# Minibinder variants against a Streptomyces dehydrogenase domain

The starting design was a 63-residue minibinder with two helices lying against the UDP-glucose/GDP-mannose dehydrogenase C-terminal domain-containing protein of Streptomyces triticiradicis. All structures and effects described here are model predictions, untested by experiment.

Target sequence: MGERGRPLTGARILIVGMAYKPGVEDLRESPALEIFDELARQGARVRFTDSMVRAAHVAGDIQESLLSPQTHEWDLVLVHTVHPGDDLTWLDDRDDVLDATYRLDTVAAKETL

Starting design: MSRFSWREERLEFNRRFRARIEEFLENNPDASYEERREPWLEVFVEIIEDFLELRRAFRRAAQ

Predicted structure:
Amino acid sequence: MGERGRPLTGARILIVGMAYKPGVEDLRESPALEIFDELARQGARVRFTDSMVRAAHVAGDIQESLLSPQTHEWDLVLVHTVHPGDDLTWLDDRDDVLDATYRLDTVAAKETL
Amino acid sequence: MSRFSWREERLEFNRRFRARIEEFLENNPDASYEERREPWLEVFVEIIEDFLELRRAFRRAAQ
């Protein structure tokens, strides 16, 4: 990694949606797993929440989906996967949300190859 | 907060992220899944780092 300062060290990061794509429980090959591991490797304190995924093997351990992520303090909330029926209105007023759902469309295109 | 809401800056970051991925795909139309994987992680990490730095700067300026 280049010397870009250390903005990730100690940063509290929530990943919303670990599933491979909307509407599935499948974690295998999910880009969110790789993102989680890389952020954690760089020193971030990473957790996830996913309405269809109860647990995942990330950062060398088993972590469970947070049931009430809104009760925690975050430096960044990364939205990766939104399942049908998810209620994410608790994010509407926050100043720490980064929307990565466009990334999901790109992954879906790769699958058709 | 500021006369510019952080919301507008966040929307700009999402737009830049999408543009960065589109540029990668345009320049690498035949990239295999494995070839695309590492550059995507690099883009995510870079955008996340920039996001965190900007957000911290706005929070300092707000108080």

Helix 1 of the binder followed the target from R94 to T106, forming hydrogen bonds to its backbone. Helix 2 covered a hydrophobic patch containing target I35, L39, L76 and L98, and reached the acidic target residues E34, D75, D95 and D96 with arginines. All replacements were in the binder, and each variant was compared with the parent sequence, the best design up to that point.

## E53P

E53, in helix 2, rested against target P7. With proline here, the modelled interface deteriorated. The binder could not be placed reliably, probably because proline lacks the amide hydrogen needed within a helix.

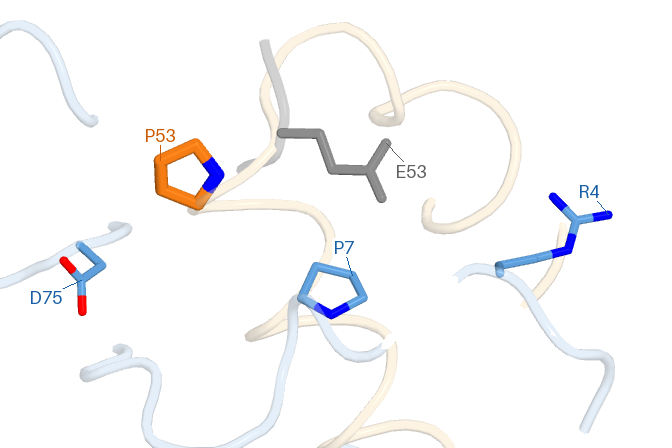
E53P overlaid on the parent's pose near target P7 and D75, with the old side chain gray, the new one orange and target residues blue. Dashes in these pictures mark polar contacts in a single prediction; the description keeps to bonds found in a majority of the models.

## N14D and R59S

N14 in helix 1 hydrogen-bonded to the backbone of target D99, while R59 in helix 2 only grazed target D95. The modelled interface held level. D14 lost the hydrogen bond, S59 made no lasting contact, and binder W6 lost its bond to the target D95 backbone. These bonds seemed dispensable in this setting.

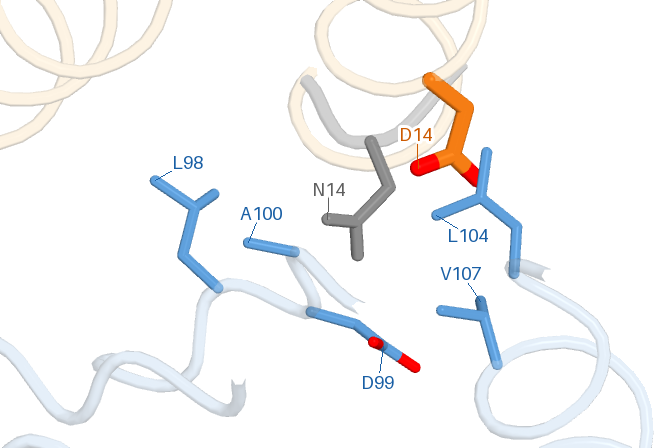
N14D beside target L98, D99 and A100.

## W40F

W40 in helix 2 lay against target R103 and V107. Phenylalanine made no appreciable difference to the modelled interface. F40 kept only the V107 contact, and binder N14 and L25 lost their target contacts. The smaller ring apparently sufficed.

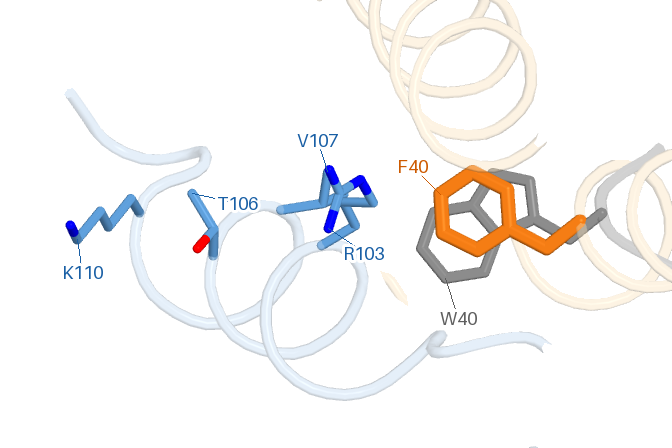
W40F with target R103 and V107.

## R10A, R37K and W40F

R10 in helix 1 bonded to the backbone of target R94 and touched V97. In helix 2, R37 formed a salt bridge with target E34, and W40 met target R103 and V107. This combination left the modelled interface about the same. A10 made only faint contacts, but K37 preserved the salt bridge, F40 met target Y102, and binder R59 paired with target D75. Gains may have offset losses.

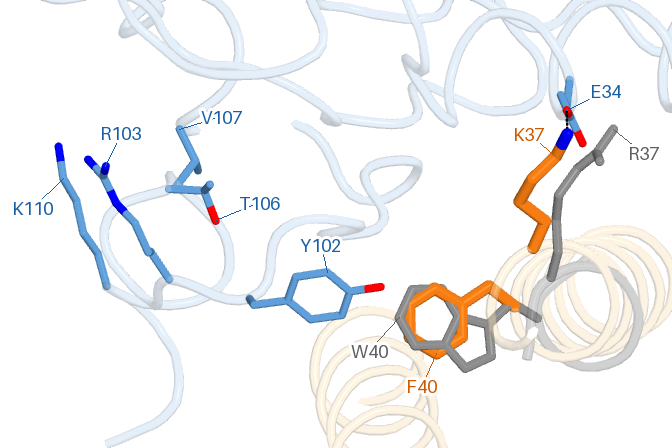
W40F and R37K near target E34, Y102 and V107.

## L25V, E46D and R56A

L25 in helix 1 touched target T106. In helix 2, E46 had no regular partner and R56 bonded to the backbone of target P7. Again the modelled interface was essentially unchanged. None of the new residues held a contact, although binder F44 gained target L104. The original L25 and R56 contacts were probably peripheral.

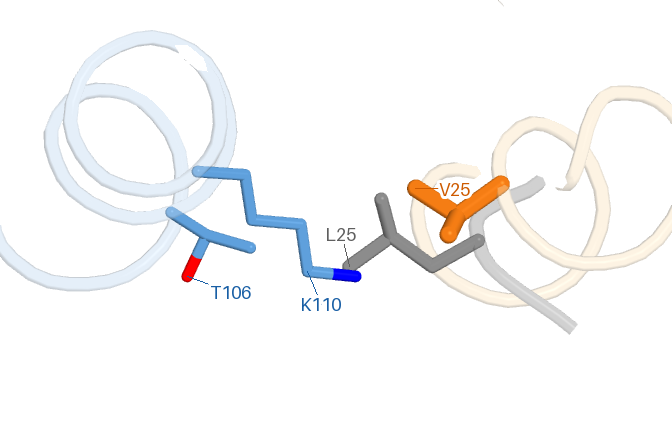
L25V near target T106 and K110.

## L25V, L41F and E49Y

Besides L25 at target T106, this variant changed L41, which lay against target E34 and I35, and E49, next to target P7 and L8. The modelled interface deteriorated, leaving no dependable binding arrangement. L25V had been tolerated earlier, so crowding by one or both new rings on helix 2 was a plausible cause.

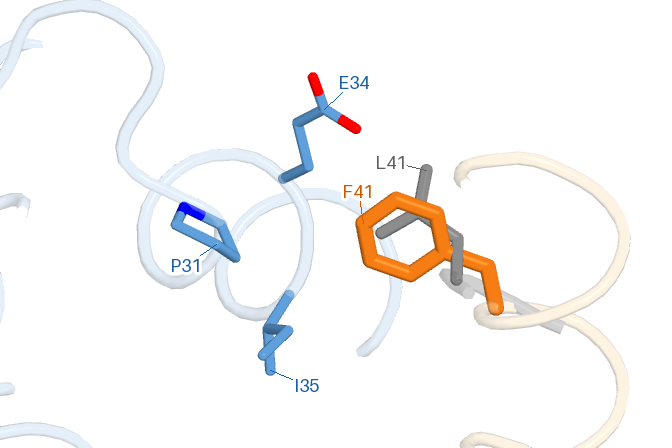
L41F with target P31, E34 and I35.

## R37Q, E46F and F51A

These helix 2 replacements affected R37, paired with target E34; E46, without a partner; and F51, nestled among target L76, D96, V97 and L98. A large deterioration of the modelled interface followed, and the binder's position became uncertain. Removing both a hydrophobic anchor and a salt bridge could explain it, but no replacement was isolated.

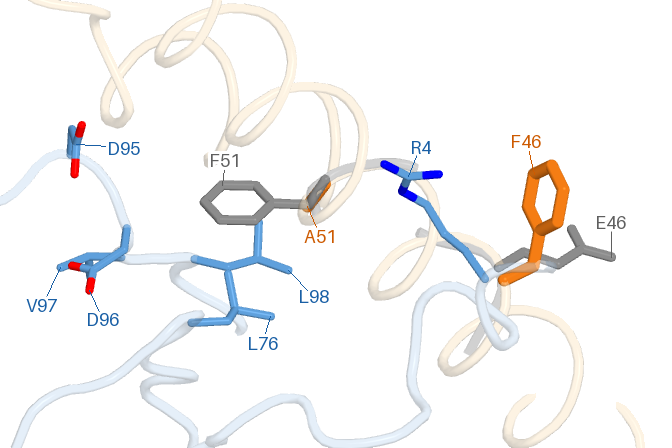
F51A and E46F, with target L76, D96, V97 and L98.

## R10K, N14D and F51L

R10 and N14 bonded to the backbone of target R94 and D99, respectively, and F51 sat against target L76 and the D96–L98 stretch. The modelled interface neither improved nor deteriorated. K10 bonded to the target V97 backbone, D14 brushed target L98, and L51 retained target L76 and L98. Position 51 therefore seemed to accept a substantial hydrophobic side chain without requiring a ring.

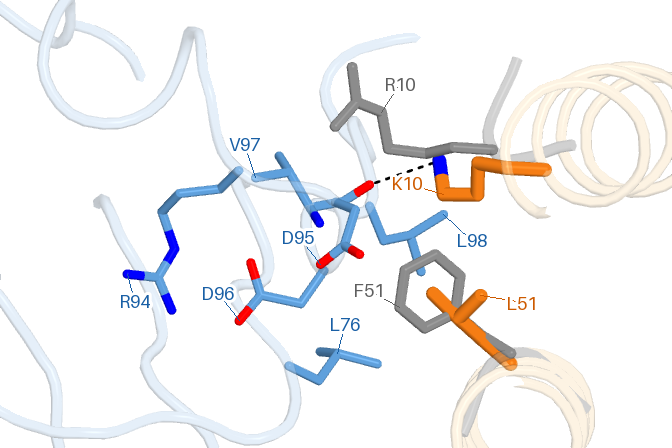
F51L and R10K near target L76, V97 and L98.

## L41V

L41 met the target helix at E34 and I35. Shortening it to valine left the modelled interface much as before. V41 kept both contacts and added target E38, while binder I21 gained target A100 and L25 lost target T106. Valine appeared large enough to cover this spot.

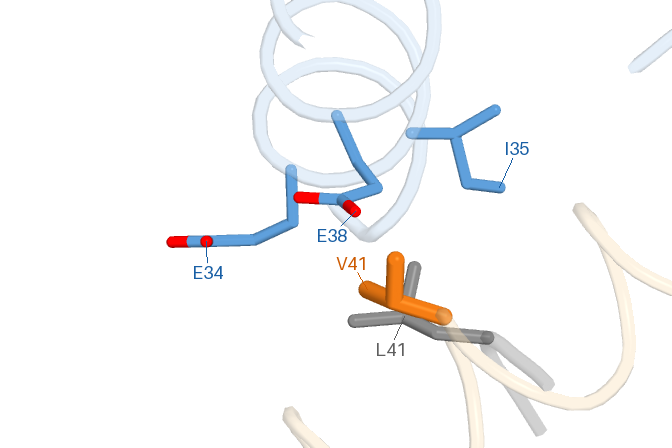
L41V beside target E34, I35 and E38.

## F17R, Y33S and R55N

F17 in helix 1 touched target A100. In helix 2, Y33 bonded to the backbone of target E29, and R55 bonded to the target D75 backbone and formed salt bridges with D95 and D96. Overall, the modelled interface showed no clear change, although the binder shifted. R17 bonded to the target D99 backbone and touched Y102, S33 lost contact, and N55 only skimmed the aspartates. A new salt bridge from binder R59 to target D75 may have compensated.

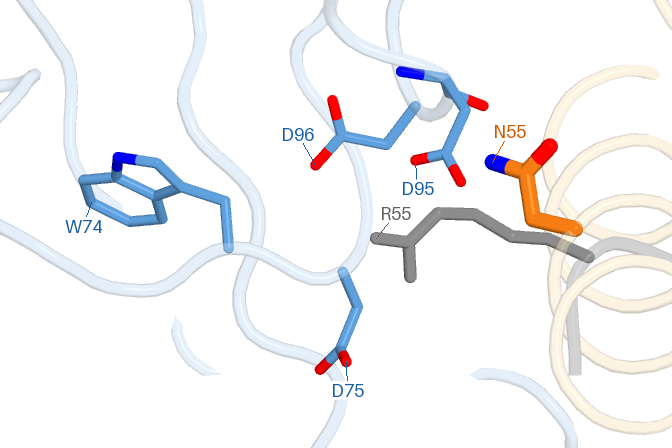
R55N with target D75, D95 and D96.

## R18Q and R59Q

R18 in helix 1 formed a salt bridge with target D99 and touched Y102; R59 lay at the fringe of target D95. Glutamines at both positions had little effect on the modelled interface. Q18 met target R103 and Q59 had no stable partner, suggesting that the D99 salt bridge was not essential.

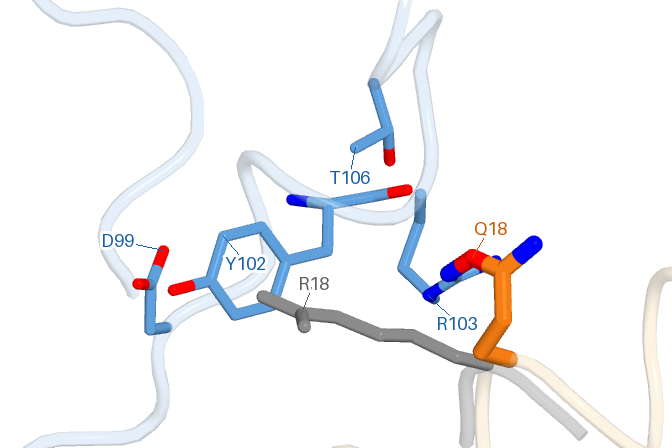
R18Q near target D99, Y102 and R103.

## R55W

R55 engaged the acidic cluster of target D75, D95 and D96. Tryptophan caused the modelled interface to deteriorate, and no trustworthy placement emerged. Since asparagine had been tolerated in another combination, the bulky, largely nonpolar ring was probably a problem beyond the lost charge.

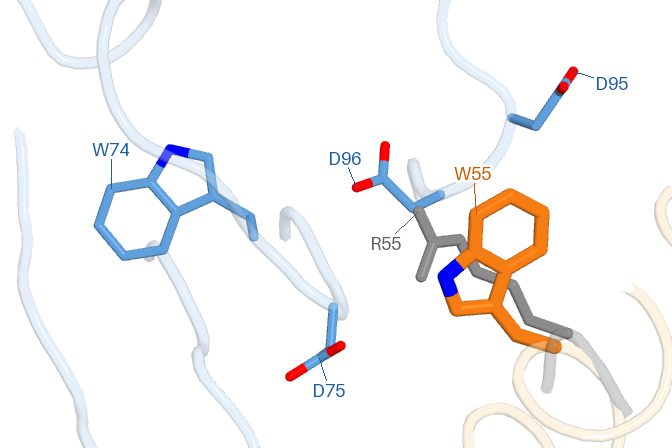
R55W with target W74, D75, D95 and D96.

## R55E and R56L

R55 faced the same aspartates, and its neighbor R56 bonded to the backbone of target P7. The modelled interface deteriorated sharply, with no well-defined complex. Repulsion between E55 and the acidic cluster was the likeliest cause, as R56A had been tolerated, though a contribution from leucine could not be excluded.

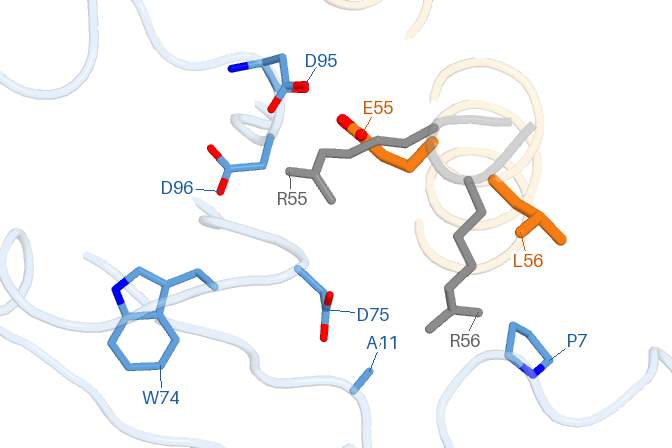
R55E and R56L overlaid on the parent's pose near target P7, D75, D95 and D96.

## W40F and I48A

W40 contacted target R103 and V107, while I48, in the middle of helix 2, pressed against target L39 and L76. The modelled interface improved, and this variant became the parent sequence. F40 met target L104 and A48 only lightly touched its former partners, but binder L52 gained target L8, A11 and L76.

W40F alone had been neutral, which pointed to I48A or the pairing. The small alanine may have let the helix settle closer, bringing L52 onto the hydrophobic surface.

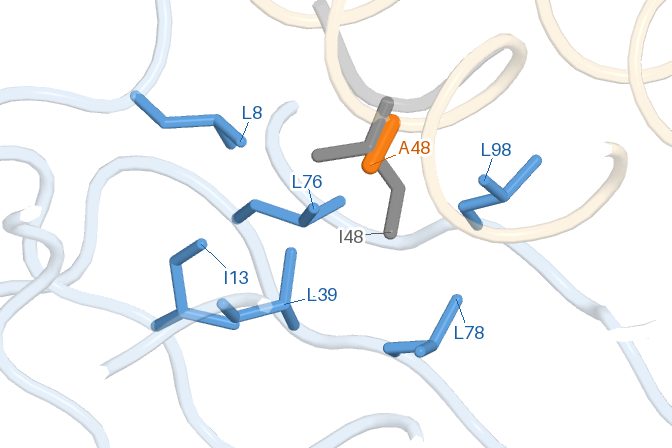
I48A among target L8, L39, L76 and L98.

## L41V

In the new parent sequence, L41 touched target E34, I35 and E38. This time valine improved the modelled interface and was carried forward. V41 retained E34 and I35. Along helix 1, R10, N14 and R18 gained contacts with target D95, L98 and D99, respectively, while F40, F51 and L52 each lost some contact.

The same replacement had been neutral before, so its benefit apparently depended on F40, A48 or both. Less bulk on helix 2 may have allowed helix 1 to sit better.

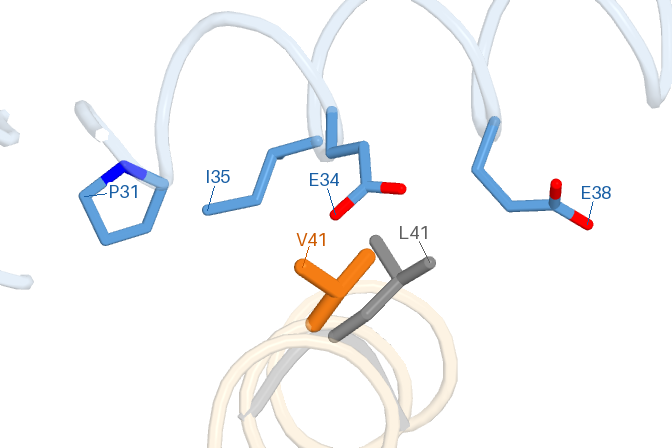
L41V with target P31, E34, I35 and E38.

## W6M

W6, early in helix 1, lay against target D95 and hydrogen-bonded to its backbone. With methionine, the modelled interface deteriorated. M6 still touched D95 but could not donate that bond, and binder R10 lost its bond to the target V97 backbone. Earlier variants had lost the W6 bond without penalty, so the broad ring may also have mattered by steadying this end of the helix.

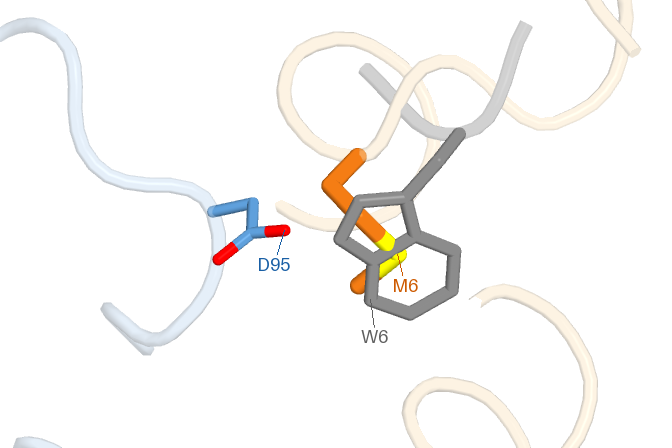
W6M beside target D95.

## P29H, R36V and E49D

Neither P29, in the connecting loop, nor R36, in helix 2, had a consistent target partner; E49 touched target P7 and L8. Together, the replacements improved the modelled interface and were kept. H29 grazed target V107 and A108, V36 stayed out of contact, and D49 retained both partners. These contacts did not explain the gain, and no single replacement could be credited.

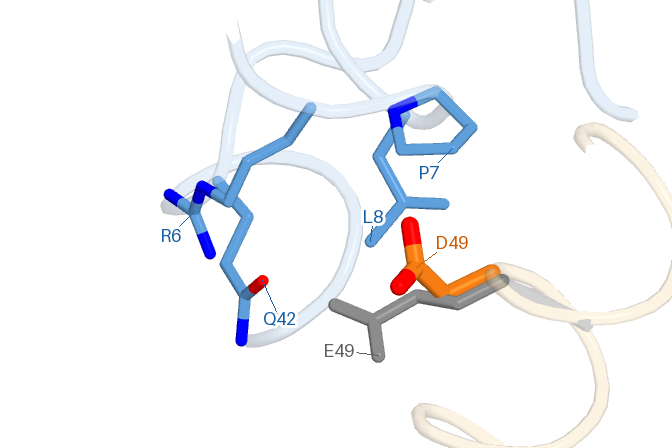
E49D near target R6, P7, L8 and Q42.

## The resulting design

The best design carried P29H, R36V, W40F, L41V, I48A and E49D. Its modelled interface was greatly improved over the start and was predicted with confidence.

Final sequence: MSRFSWREERLEFNRRFRARIEEFLENNHDASYEEVREPFVEVFVEIADDFLELRRAFRRAAQ

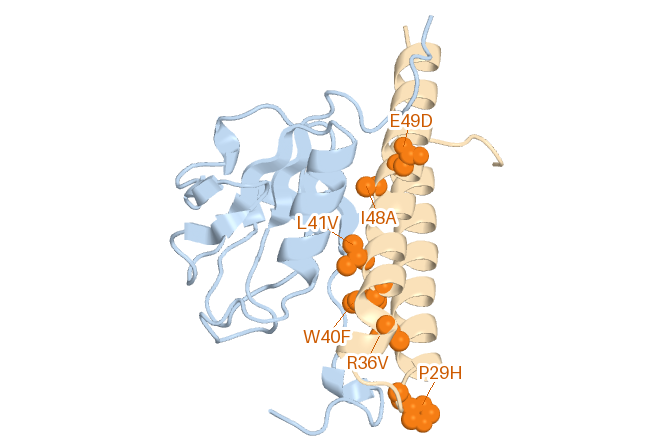
The final complex, with the target pale blue, the binder pale orange and side chains that differ from the start as orange spheres.

## What the predictions favor

The predictions favored a hydrophobic center, with binder F17 and F44 against target I35, L78, L98 and A100, phenylalanine or leucine at 51 against target L76 and L98, and L52 against target L8 and A11. Around it, smaller residues did well in combination: F40, V41 and A48.

At the edges, the models favored tryptophan at binder position 6 beside target D95, and were compatible with arginine or lysine at 37 facing target E34. Arginine suited position 55 beside the target aspartates, whereas the polar contacts of binder residues 10, 14, 18 and 56 seemed more negotiable.

The predictions argued against proline at 53, methionine at 6 and tryptophan at 55. Less certainly, because they appeared only in combinations, they also disfavored glutamate at 55, alanine at 51 and aromatic rings at 41 or 49.